# Mutating a minibinder against D-alanyl-D-alanine dipeptidase

The target is a D-alanyl-D-alanine dipeptidase from Bacillaceae.

Target sequence: MNDNHEALVAIQDLGESSIIDSPQYRKLGLSGALSRSLVRQGVGEKLVKAANLLPDEYSLVVWDGWRPYEVQKAIFDDYYSKLEHEHTGLTKDQLYEKTMKFVSPPSVDQGEPAPHITGGSVDLGILNESGALLDFGTEFDDFTEKSRTRYYEEQLEQGHKLSPQEQNALENRRLLYHVMGNSGFSNYFEEWWHFDYGNQWWAVSYQEPLAIYGLTNI

Starting binder: SIVEELEELEAEVEKRDLEDAVEELREIIEELMEEDGVDDEETRKIAESIIALVLDRGKEMLIMAIQYIIIKKKKGKTAAQIVKGASIFLHNP

Computed backbone of the complex, before any changes:
Amino acid sequence: MNDNHEALVAIQDLGESSIIDSPQYRKLGLSGALSRSLVRQGVGEKLVKAANLLPDEYSLVVWDGWRPYEVQKAIFDDYYSKLEHEHTGLTKDQLYEKTMKFVSPPSVDQGEPAPHITGGSVDLGILNESGALLDFGTEFDDFTEKSRTRYYEEQLEQGHKLSPQEQNALENRRLLYHVMGNSGFSNYFEEWWHFDYGNQWWAVSYQEPLAIYGLTNI
Amino acid sequence: SIVEELEELEAEVEKRDLEDAVEELREIIEELMEEDGVDDEETRKIAESIIALVLDRGKEMLIMAIQYIIIKKKKGKTAAQIVKGASIFLHNP
């Protein structure tokens, strides 16, 4: 697997006041969660570009970046346990499959690395000029179909009308999608907050022959 | 060629019925496997799981599957490598 060996850098160290770090897995107390979100240097440079495309006084808020194996395992195990309690009588294989629908299993596969363990992924939203989070229609890590990036556009295509709040969420998702896309990121279509650069998911999305980032550690 | 068939399918995904497009992907994967003489039960089950995932997740996942296979086929990967790798890749976004 290709990896250009770019360093992981802290969001705090990018030198950009319009990018705020808010590491959510540390706030949740997950084992191994970092107190500062880390990204590959090239991701950091593109985040600065994205932040400069926002309306004046708006900021990016970063909830996660590089995700060590231990944290991915904690997220997976937590959701698996939740489903086990909700669905008594399922086999381990059935619970595993159901968990995988929304949470990737932890992996150190060098050929097909999970996006966040490469340092090429970032989960983020936007704060307005008052520092308040824009409404995207769901919270971060809402494991439902409503979190699909195009959920509200799909509702309109099906002939549904959107409430004023839903229209606002659509516009905010479009804002995030456009500033990140114009800065070179690809979006994961199931998660409005998830963007990739340089990793395999990004490479396939842009039909690049090679990923830039592979498995990495501190 | 497999790549040409996938490129033609990719260009049509947005205007085609999902079930019909996914069925065409299945036929192309079967052709890919037959080209390399791959017929073991494990690889066939993995191919079936890819089709099921794509059908469940819709046109965006279909496009990702097509693009993954094109890239790996152009790089000279075998059918078995492509099918197994696609499963890992598509299940770990």
């Amino acid at each position: 697997m290709n990896d250009n060996h770019e360093a992981l850098v802290a969001i705090q160290d990018l030198g950009e006041s319009s990018i705020i770090d808010s590491p959510q897995y540390r706030k949740l107390g997950l084992s191994g969660a970092l107190s500062r979100s880390l990204v590959r240097q090239g991701v950091g440079e593109k985040l600065v570009k994205a932040a400069n495309l926002l309306p004046d006084e708006y900021s990016l808020v970063v909830w996660d970046g590089w995700r060590p194996y231990e944290v991915q395992k904690a997220i997976f195990d937590d959701y698996y346990s939740k489903l086990e309690h909700e669905h008594t009588g399922l086999t381990k294989d059935q619970l595993y499959e159901k968990t995988m629908k929304f949470v990737s299993p932890p992996s150190v596969d060098q050929g097909e690395p999970a996006p966040h363990i490469t340092g090429g992924s970032v989960d983020l939203g936007i704060l307005n000029e008052s520092g308040a989070l824009l409404d995207f229609g769901t919270e971060f890590d809402d494991f439902t179909e409503k979190s699909r990036t195009r959920y509200y556009e799909e509702q309109l295509e099906q002939g549904h009308k959107l409430s004023p709040q839903e229209q606002n969420a659509l516009e905010n998702r479009r804002l995030l999608y456009h500033v990140m896309g114009n800065s070179g990121f690809s979006n994961y279509f199931e998660e409005w907050w998830h963007f990739d650069y340089g990793n395999q998911w990004w490479a396939v999305s842009y039909q690049e022959p090679l990923a830039i980032y592979g498995l990495t550690n501190i | 060629s497999i790549v040409e068939e996938l490129e033609e399918l990719e260009a049509e995904v947005e205007k085609r019925d999902l079930e019909d497009a996914v069925e065409e992907l299945r036929e192309i994967i079967e052709e890919l496997m037959e080209e390399d003489g791959v017929d073991d039960e494990e690889t066939r089950k993995i191919a079936e799981s890819i089709i099921a995932l794509v059908l469940d997740r819709g046109k965006e996942m279909l496009i990702m599957a097509i693009q993954y296979i094109i890239i790996k086929k152009k790089k000279g990967k075998t059918a078995a490598q492509i099918v197994k790798g696609a499963s890992i890749f598509l299940h770990n976004p």

All structures and changes in binding described here come from computation, not experiment.

## E60F/F89I

The binder's Glu60 forms a salt bridge with target Arg148, near Glu154 and Phe189, while its Phe89 rests on target Gln200, Trp201 and Val204. What happens with phenylalanine at 60 and isoleucine at 89?

The mutant is predicted to bind far more weakly than the start, which remains the running best. It cannot be placed reliably on the target. Losing the charge pair, the aromatic ring at 89, or both could be responsible.

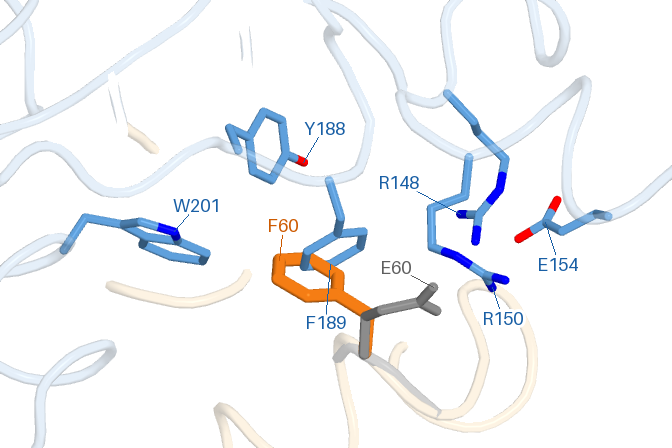
E60F overlaid on the earlier pose, with the old side chain gray, the new one orange, and target residues including Arg148 and Phe189 blue. Only one of the repeated predictions is pictured each time, with dashes for its possible hydrogen bonds; the discussion ignores those that don't recur across predictions.

## D56L/F89L

Binder Asp56 only grazes target Lys101, whereas Phe89 lies against target Trp201. Can leucine serve at both positions?

The calculation strongly disfavors the pair and finds no dependable binding mode. Leucine is hydrophobic, but may not reproduce the fit of a flat ring against tryptophan.

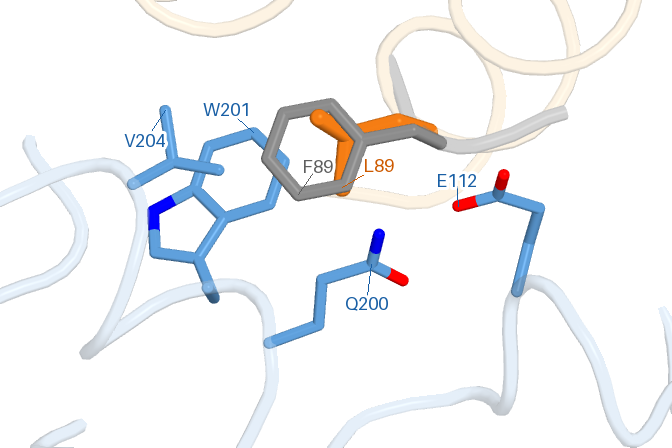
F89L on the earlier pose, beside target Gln200, Trp201 and Val204.

## M61F/I71Y

Binder Met61 touches target Phe189, and Ile71 touches target Val204 and Gln207. How do aromatic replacements fare?

They score below the running best. Phe61 contacts target Phe189 and Glu190. Tyr71 keeps target Val204, trades Gln207 for Ala203 and hydrogen-bonds to the Ala211 backbone. The larger rings may disturb neighboring packing, since binder Met64 shifts off target Val204 and Pro93 leaves target Trp201.

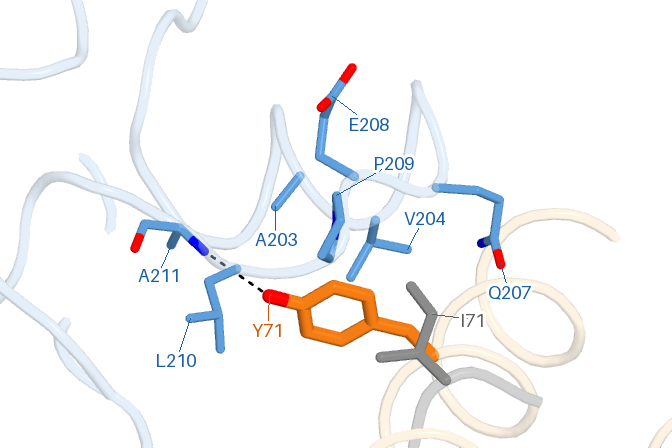
I71Y among target Ala203, Val204, Gln207 and Ala211.

## R57Q/I71Y

Binder Arg57, in helix 3, hydrogen-bonds to the target's Lys101 backbone and pairs with its Glu190. What if it becomes glutamine while Ile71, on target Val204 and Gln207, becomes tyrosine?

This mutant comes out behind in the prediction. The shorter, neutral Gln57 hardly reaches arginine's partners. Tyr71 repeats its previous contacts, and binder Met64 again leaves target Val204. That casts suspicion on tyrosine, although it is never tested alone.

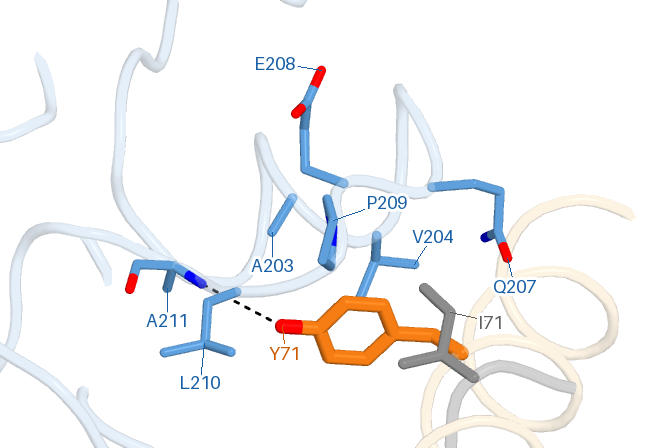
I71Y with target Val204, Gln207 and Ala211.

## I70L/K75N

In binder helix 4, Ile70 has no lasting target contact, and Lys75 brushes target Pro209 and Leu210. What do leucine and asparagine do here?

The mutant is predicted to bind more tightly and becomes the running best, so both mutations carry forward. Asn75 hydrogen-bonds to the target's Pro209 backbone, while Leu70 just reaches target Gln207. A short amide may suit this loop better than a flexible lysine, though either mutation could contribute.

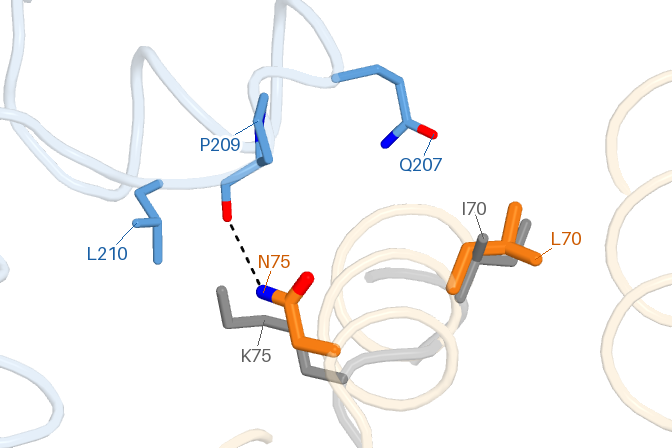
K75N and I70L near target Gln207, Pro209 and Leu210.

## M61I/I71H

Binder Met61 meets target Phe189, and Ile71 now covers target Val204, Gln207 and Pro209. How do isoleucine at 61 and histidine at 71 compare?

They score far below the running best, with no trustworthy pose. Polar histidine may suit the valine and proline surface poorly, and branched isoleucine may lack methionine's reach.

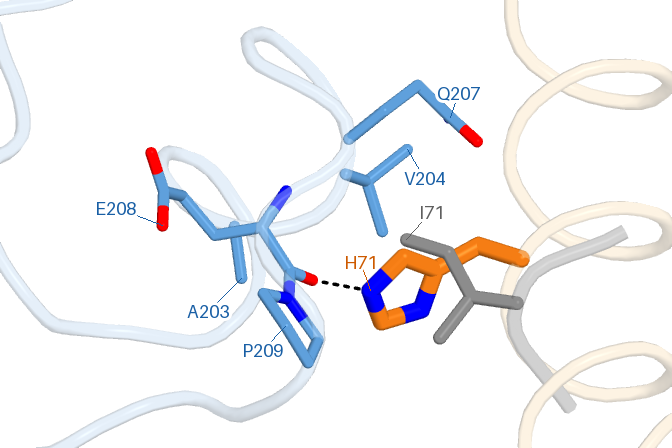
I71H beside target Val204, Gln207 and Pro209.

## Y68L/P93H

Binder Tyr68 hydrogen-bonds to target Glu112 and leans on Val204. The binder's last residue, Pro93, sits against target Tyr188 and Trp201. What follows from leucine at 68 and histidine at 93?

Predicted binding is much worse, and the binder's placement is uncertain. Leucine cannot make tyrosine's hydrogen bond, and histidine may fit the aromatic surface less well than compact proline.

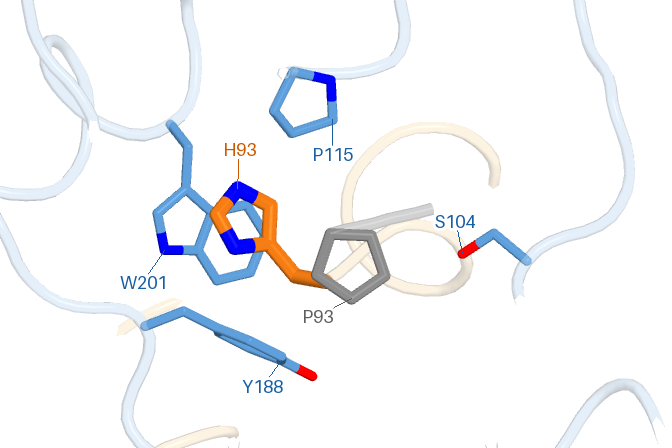
P93H on the earlier pose, near target Tyr188 and Trp201.

## R57Y/H91L

Binder Arg57 engages the target's Lys101 backbone and Glu190, while His91 skims target Ser104. What is the effect of tyrosine at 57 and leucine at 91?

The pair is heavily disfavored by the calculation. Tyr57 keeps the backbone hydrogen bond and lies against target Phe189 and Glu190, without a salt bridge. Leu91 touches target Met100 and bonds through its backbone to Ser104. The lost charge may matter, but these contacts do not explain so large a drop.

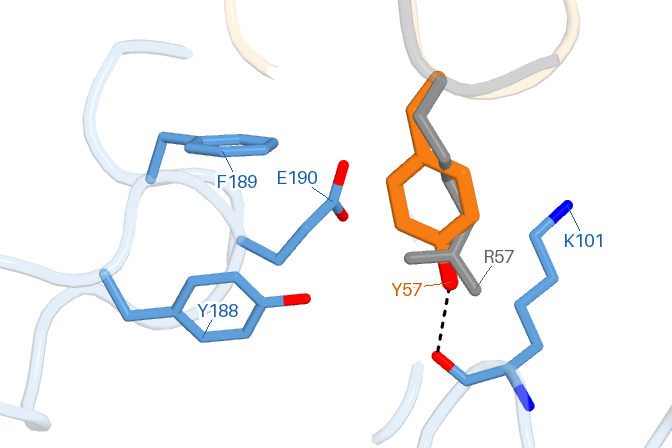
R57Y with target Lys101, Phe189 and Glu190.

## Y68S/F89L

Binder Tyr68 and Phe89 share target Val204, and also touch its Glu112 and Trp201, respectively. What if they become serine and leucine?

The mutant falls far behind in the prediction, without a credible pose. Removing both rings probably leaves this patch poorly covered, and serine may be too short to reach Glu112.

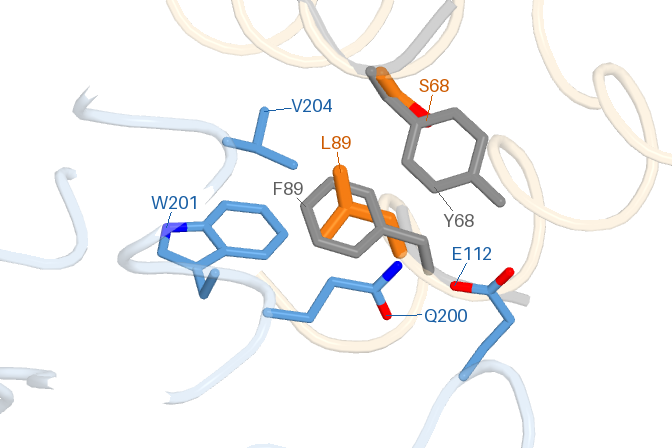
F89L and Y68S on the earlier pose, by target Glu112, Trp201 and Val204.

## N75Q/P93H

Binder Asn75 bonds to the target's Pro209 backbone, and Pro93 meets target Tyr188 and Trp201. How does a longer amide at 75 fare alongside histidine at 93?

Binding is predicted to be far weaker, and no reliable complex emerges. Glutamine could misplace the hydrogen bond, but the proline replacement is also a suspect.

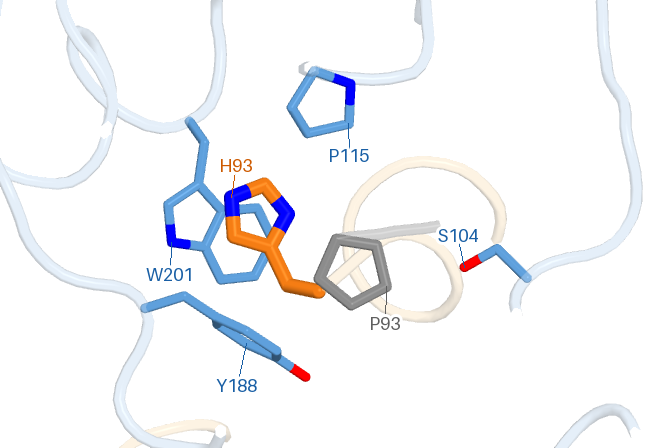
P93H overlaid on the earlier pose, with target Pro115, Tyr188 and Trp201.

## K72Y/P93F

Binder Lys72 lightly touches target Glu112 and Gln200, while Pro93 rests on target Tyr188 and Trp201. What do aromatic rings at both positions bring?

The mutant scores below the running best. It adopts a different pose, with Tyr72 bonding to the target's Asn182 backbone and Phe93 against target Arg150, Glu153 and Tyr177. The move suggests that the original arrangement accommodates these rings poorly.

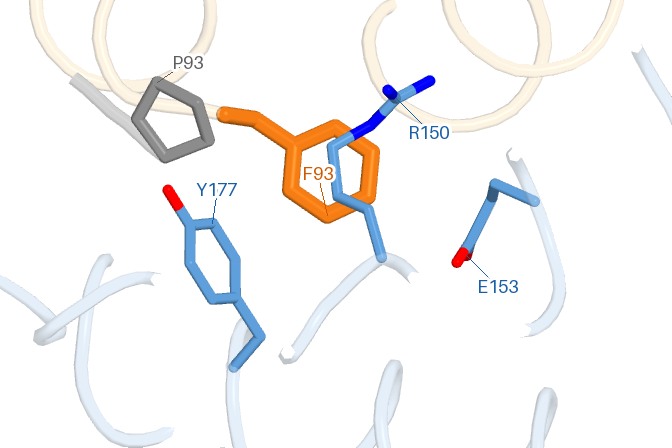
P93F near target Arg150, Glu153 and Tyr177, with the old binder overlaid on the new pose.

## E60I/N92S

Binder Glu60 pairs with target Arg148, and Asn92, in the binder's tail, touches target Ser104. Can isoleucine and serine take their places?

The calculation puts this mutant far behind and leaves its pose unresolved. Both hydrophobic replacements of Glu60 accompany large losses, suggesting that its salt bridge outweighs repulsion from target Glu154, though neither is tested alone.

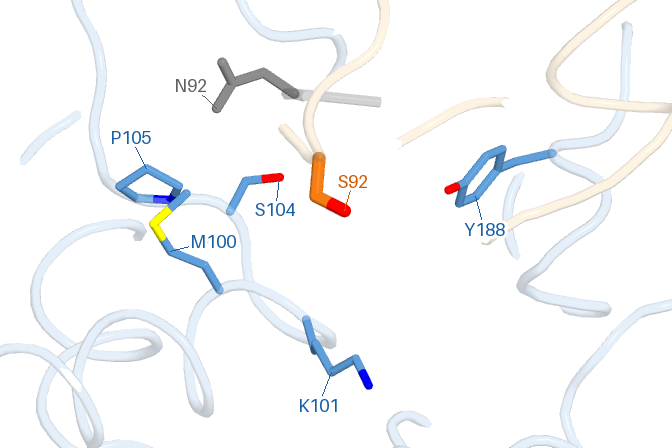
N92S on the earlier pose, near target Ser104 and Tyr188.

## M61Y/P93H

Binder Met61 lies on target Phe189, and Pro93 on target Tyr188 and Trp201. How do tyrosine and histidine suit these aromatic partners?

The mutant is predicted to bind much worse, with no convincing placement. Tyrosine may be too bulky. P93H has also accompanied a large loss with three different partner mutations, which suggests that proline matters.

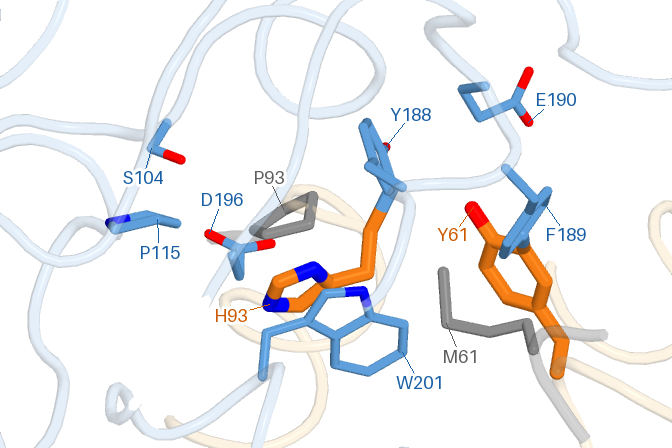
P93H and M61Y among target Tyr188, Phe189 and Trp201.

## K15R/N92K

Binder Lys15, in helix 1, makes no persistent target contact, while Asn92 touches target Ser104. What comes of arginine at 15 and lysine at 92?

The pair scores far below the running best. Arg15 still has no steady partner. Lys92 gains a salt bridge to target Glu191, touches Phe102 and Tyr188, and bonds through its backbone to Ser104. These contacts do not explain the loss, though partly burying a charge could be costly.

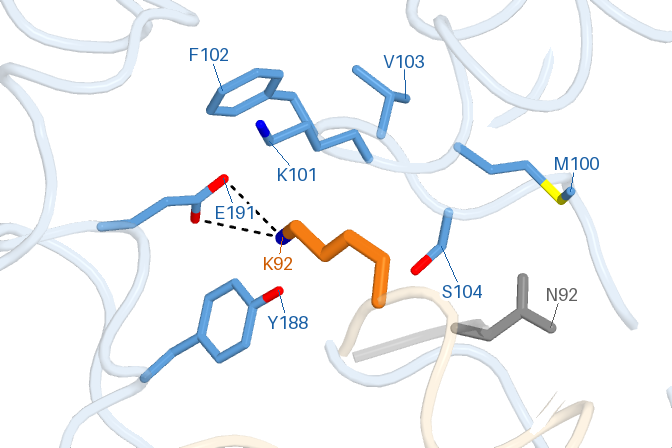
N92K with target Phe102, Ser104, Tyr188 and Glu191.

## Q67L/F89L

Binder Gln67 lies against target Gln207 and bonds to it through its own backbone. Phe89 covers target Gln200, Trp201 and Val204. What if both become leucine?

The calculation strongly disfavors this mutant, and its pose is uncertain. Every mutant lacking Phe89 fares similarly, which points to the ring, although Leu67 may add to the loss.

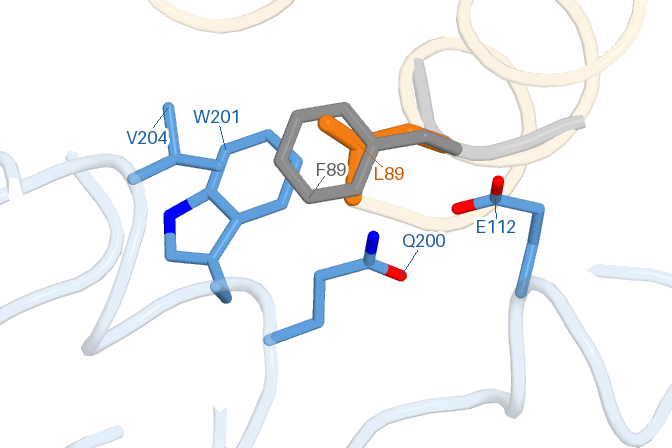
F89L overlaid on the earlier pose, against target Gln200, Trp201 and Val204.

## Q67F/N75G

Binder Gln67 and Asn75 contact one target loop, at Gln207 and Pro209. How do phenylalanine and glycine perform there?

Predicted binding is far weaker, with no dependable pose. Glycine removes the side chain that bonds to Pro209 and may loosen the helix, while phenylalanine could crowd the loop.

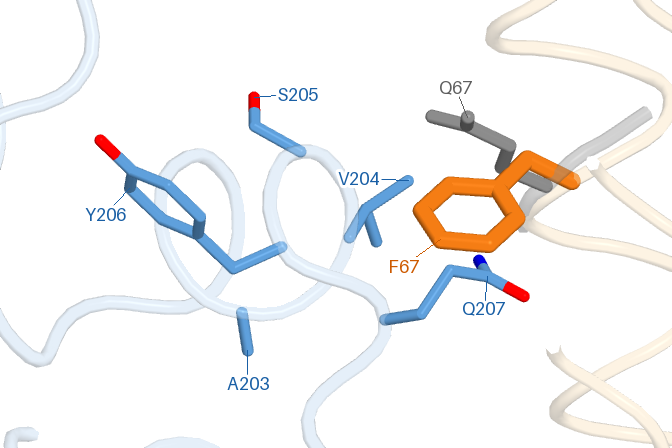
Q67F on the earlier pose, beside target Ser205 and Gln207.

## E10L/Q67R

In the running best, binder Glu10 has no steady target partner, and Gln67 contacts target Gln207. What changes with leucine at 10 and arginine at 67?

The mutant comes out ahead in the prediction and becomes the running best, carrying both mutations forward. Arg67 lies along target Val204 and Gln207 and hydrogen-bonds to the Ser205 backbone, while Leu10 grazes Gln207. Elsewhere, binder Met64 gains contact with target Ser205, and Asn92 bonds to target Ser104 and touches Ala114. Arginine's long stem and polar tip plausibly combine packing with hydrogen bonding, but Leu10's share cannot be separated.

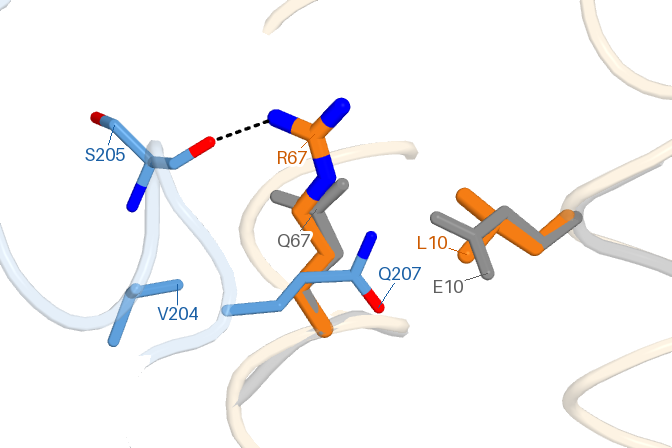
Q67R and E10L near target Val204, Ser205 and Gln207.

## Y68K/P93L

Binder Tyr68 contacts target Glu112 and Val204, and Pro93 contacts target Tyr188 and Trp201. What do lysine at 68 and leucine at 93 offer?

They score far below the running best. Lys68 forms a salt bridge with target Glu112, as does binder Lys72, and Leu93 keeps proline's partners. However, binder Ile71 leaves target Gln207, and Asn92 loses its bond to target Ser104. The charge pairs may not compensate for the shape and rigidity of the original rings.

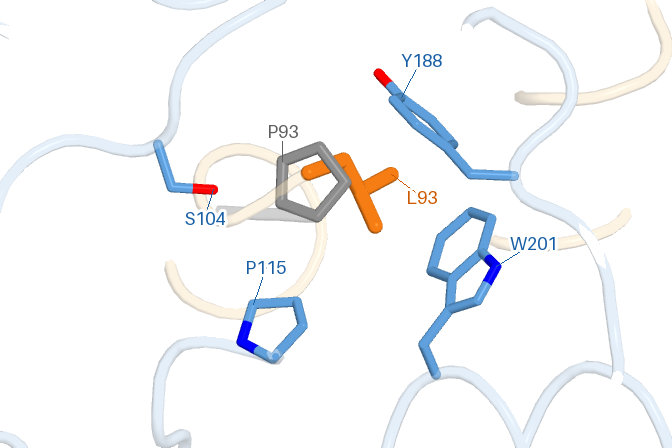
P93L beside target Ser104, Tyr188 and Trp201.

## E10L/Q67R/I70L/K75N

The best design overall carries these four mutations and is predicted to bind far more tightly than the start, with a confidently modelled interface.

Final binder: SIVEELEELLAEVEKRDLEDAVEELREIIEELMEEDGVDDEETRKIAESIIALVLDRGKEMLIMAIRYILIKKKNGKTAAQIVKGASIFLHNP

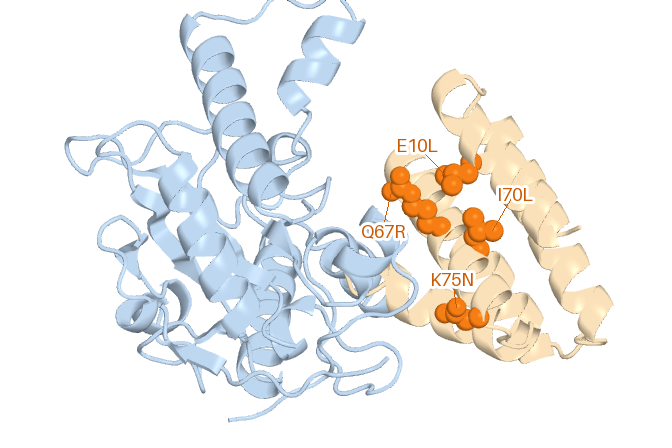
The final complex, with the target pale blue, the binder pale orange and the mutated side chains as orange spheres.

## What this target wants

The predictions favor hydrophobic cover over target Tyr188, Phe189, Trp201 and Val204. The binder supplies it with flexible Met61 and Met64, aliphatic Ile71, aromatic Tyr68 and Phe89, and compact Pro93.

Around this patch, they favor polar groups of suitable reach. Binder Arg57, Arg67 and Asn75 bond to the target backbone at Lys101, Ser205 and Pro209. Binder Glu60 pairs with target Arg148, while Tyr68 and Asn92 bond to target Glu112 and Ser104.

Since all mutations come in pairs, individual preferences remain inferences. The calculations disfavor mutants that remove the rings at 68, 89 or 93, neutralize 57 or 60, or put aromatic side chains at 61 or 71, and added salt bridges do not guarantee a gain. They favor keeping the central packing intact and adding backbone hydrogen bonds along the target's edge from Ser205 to Pro209.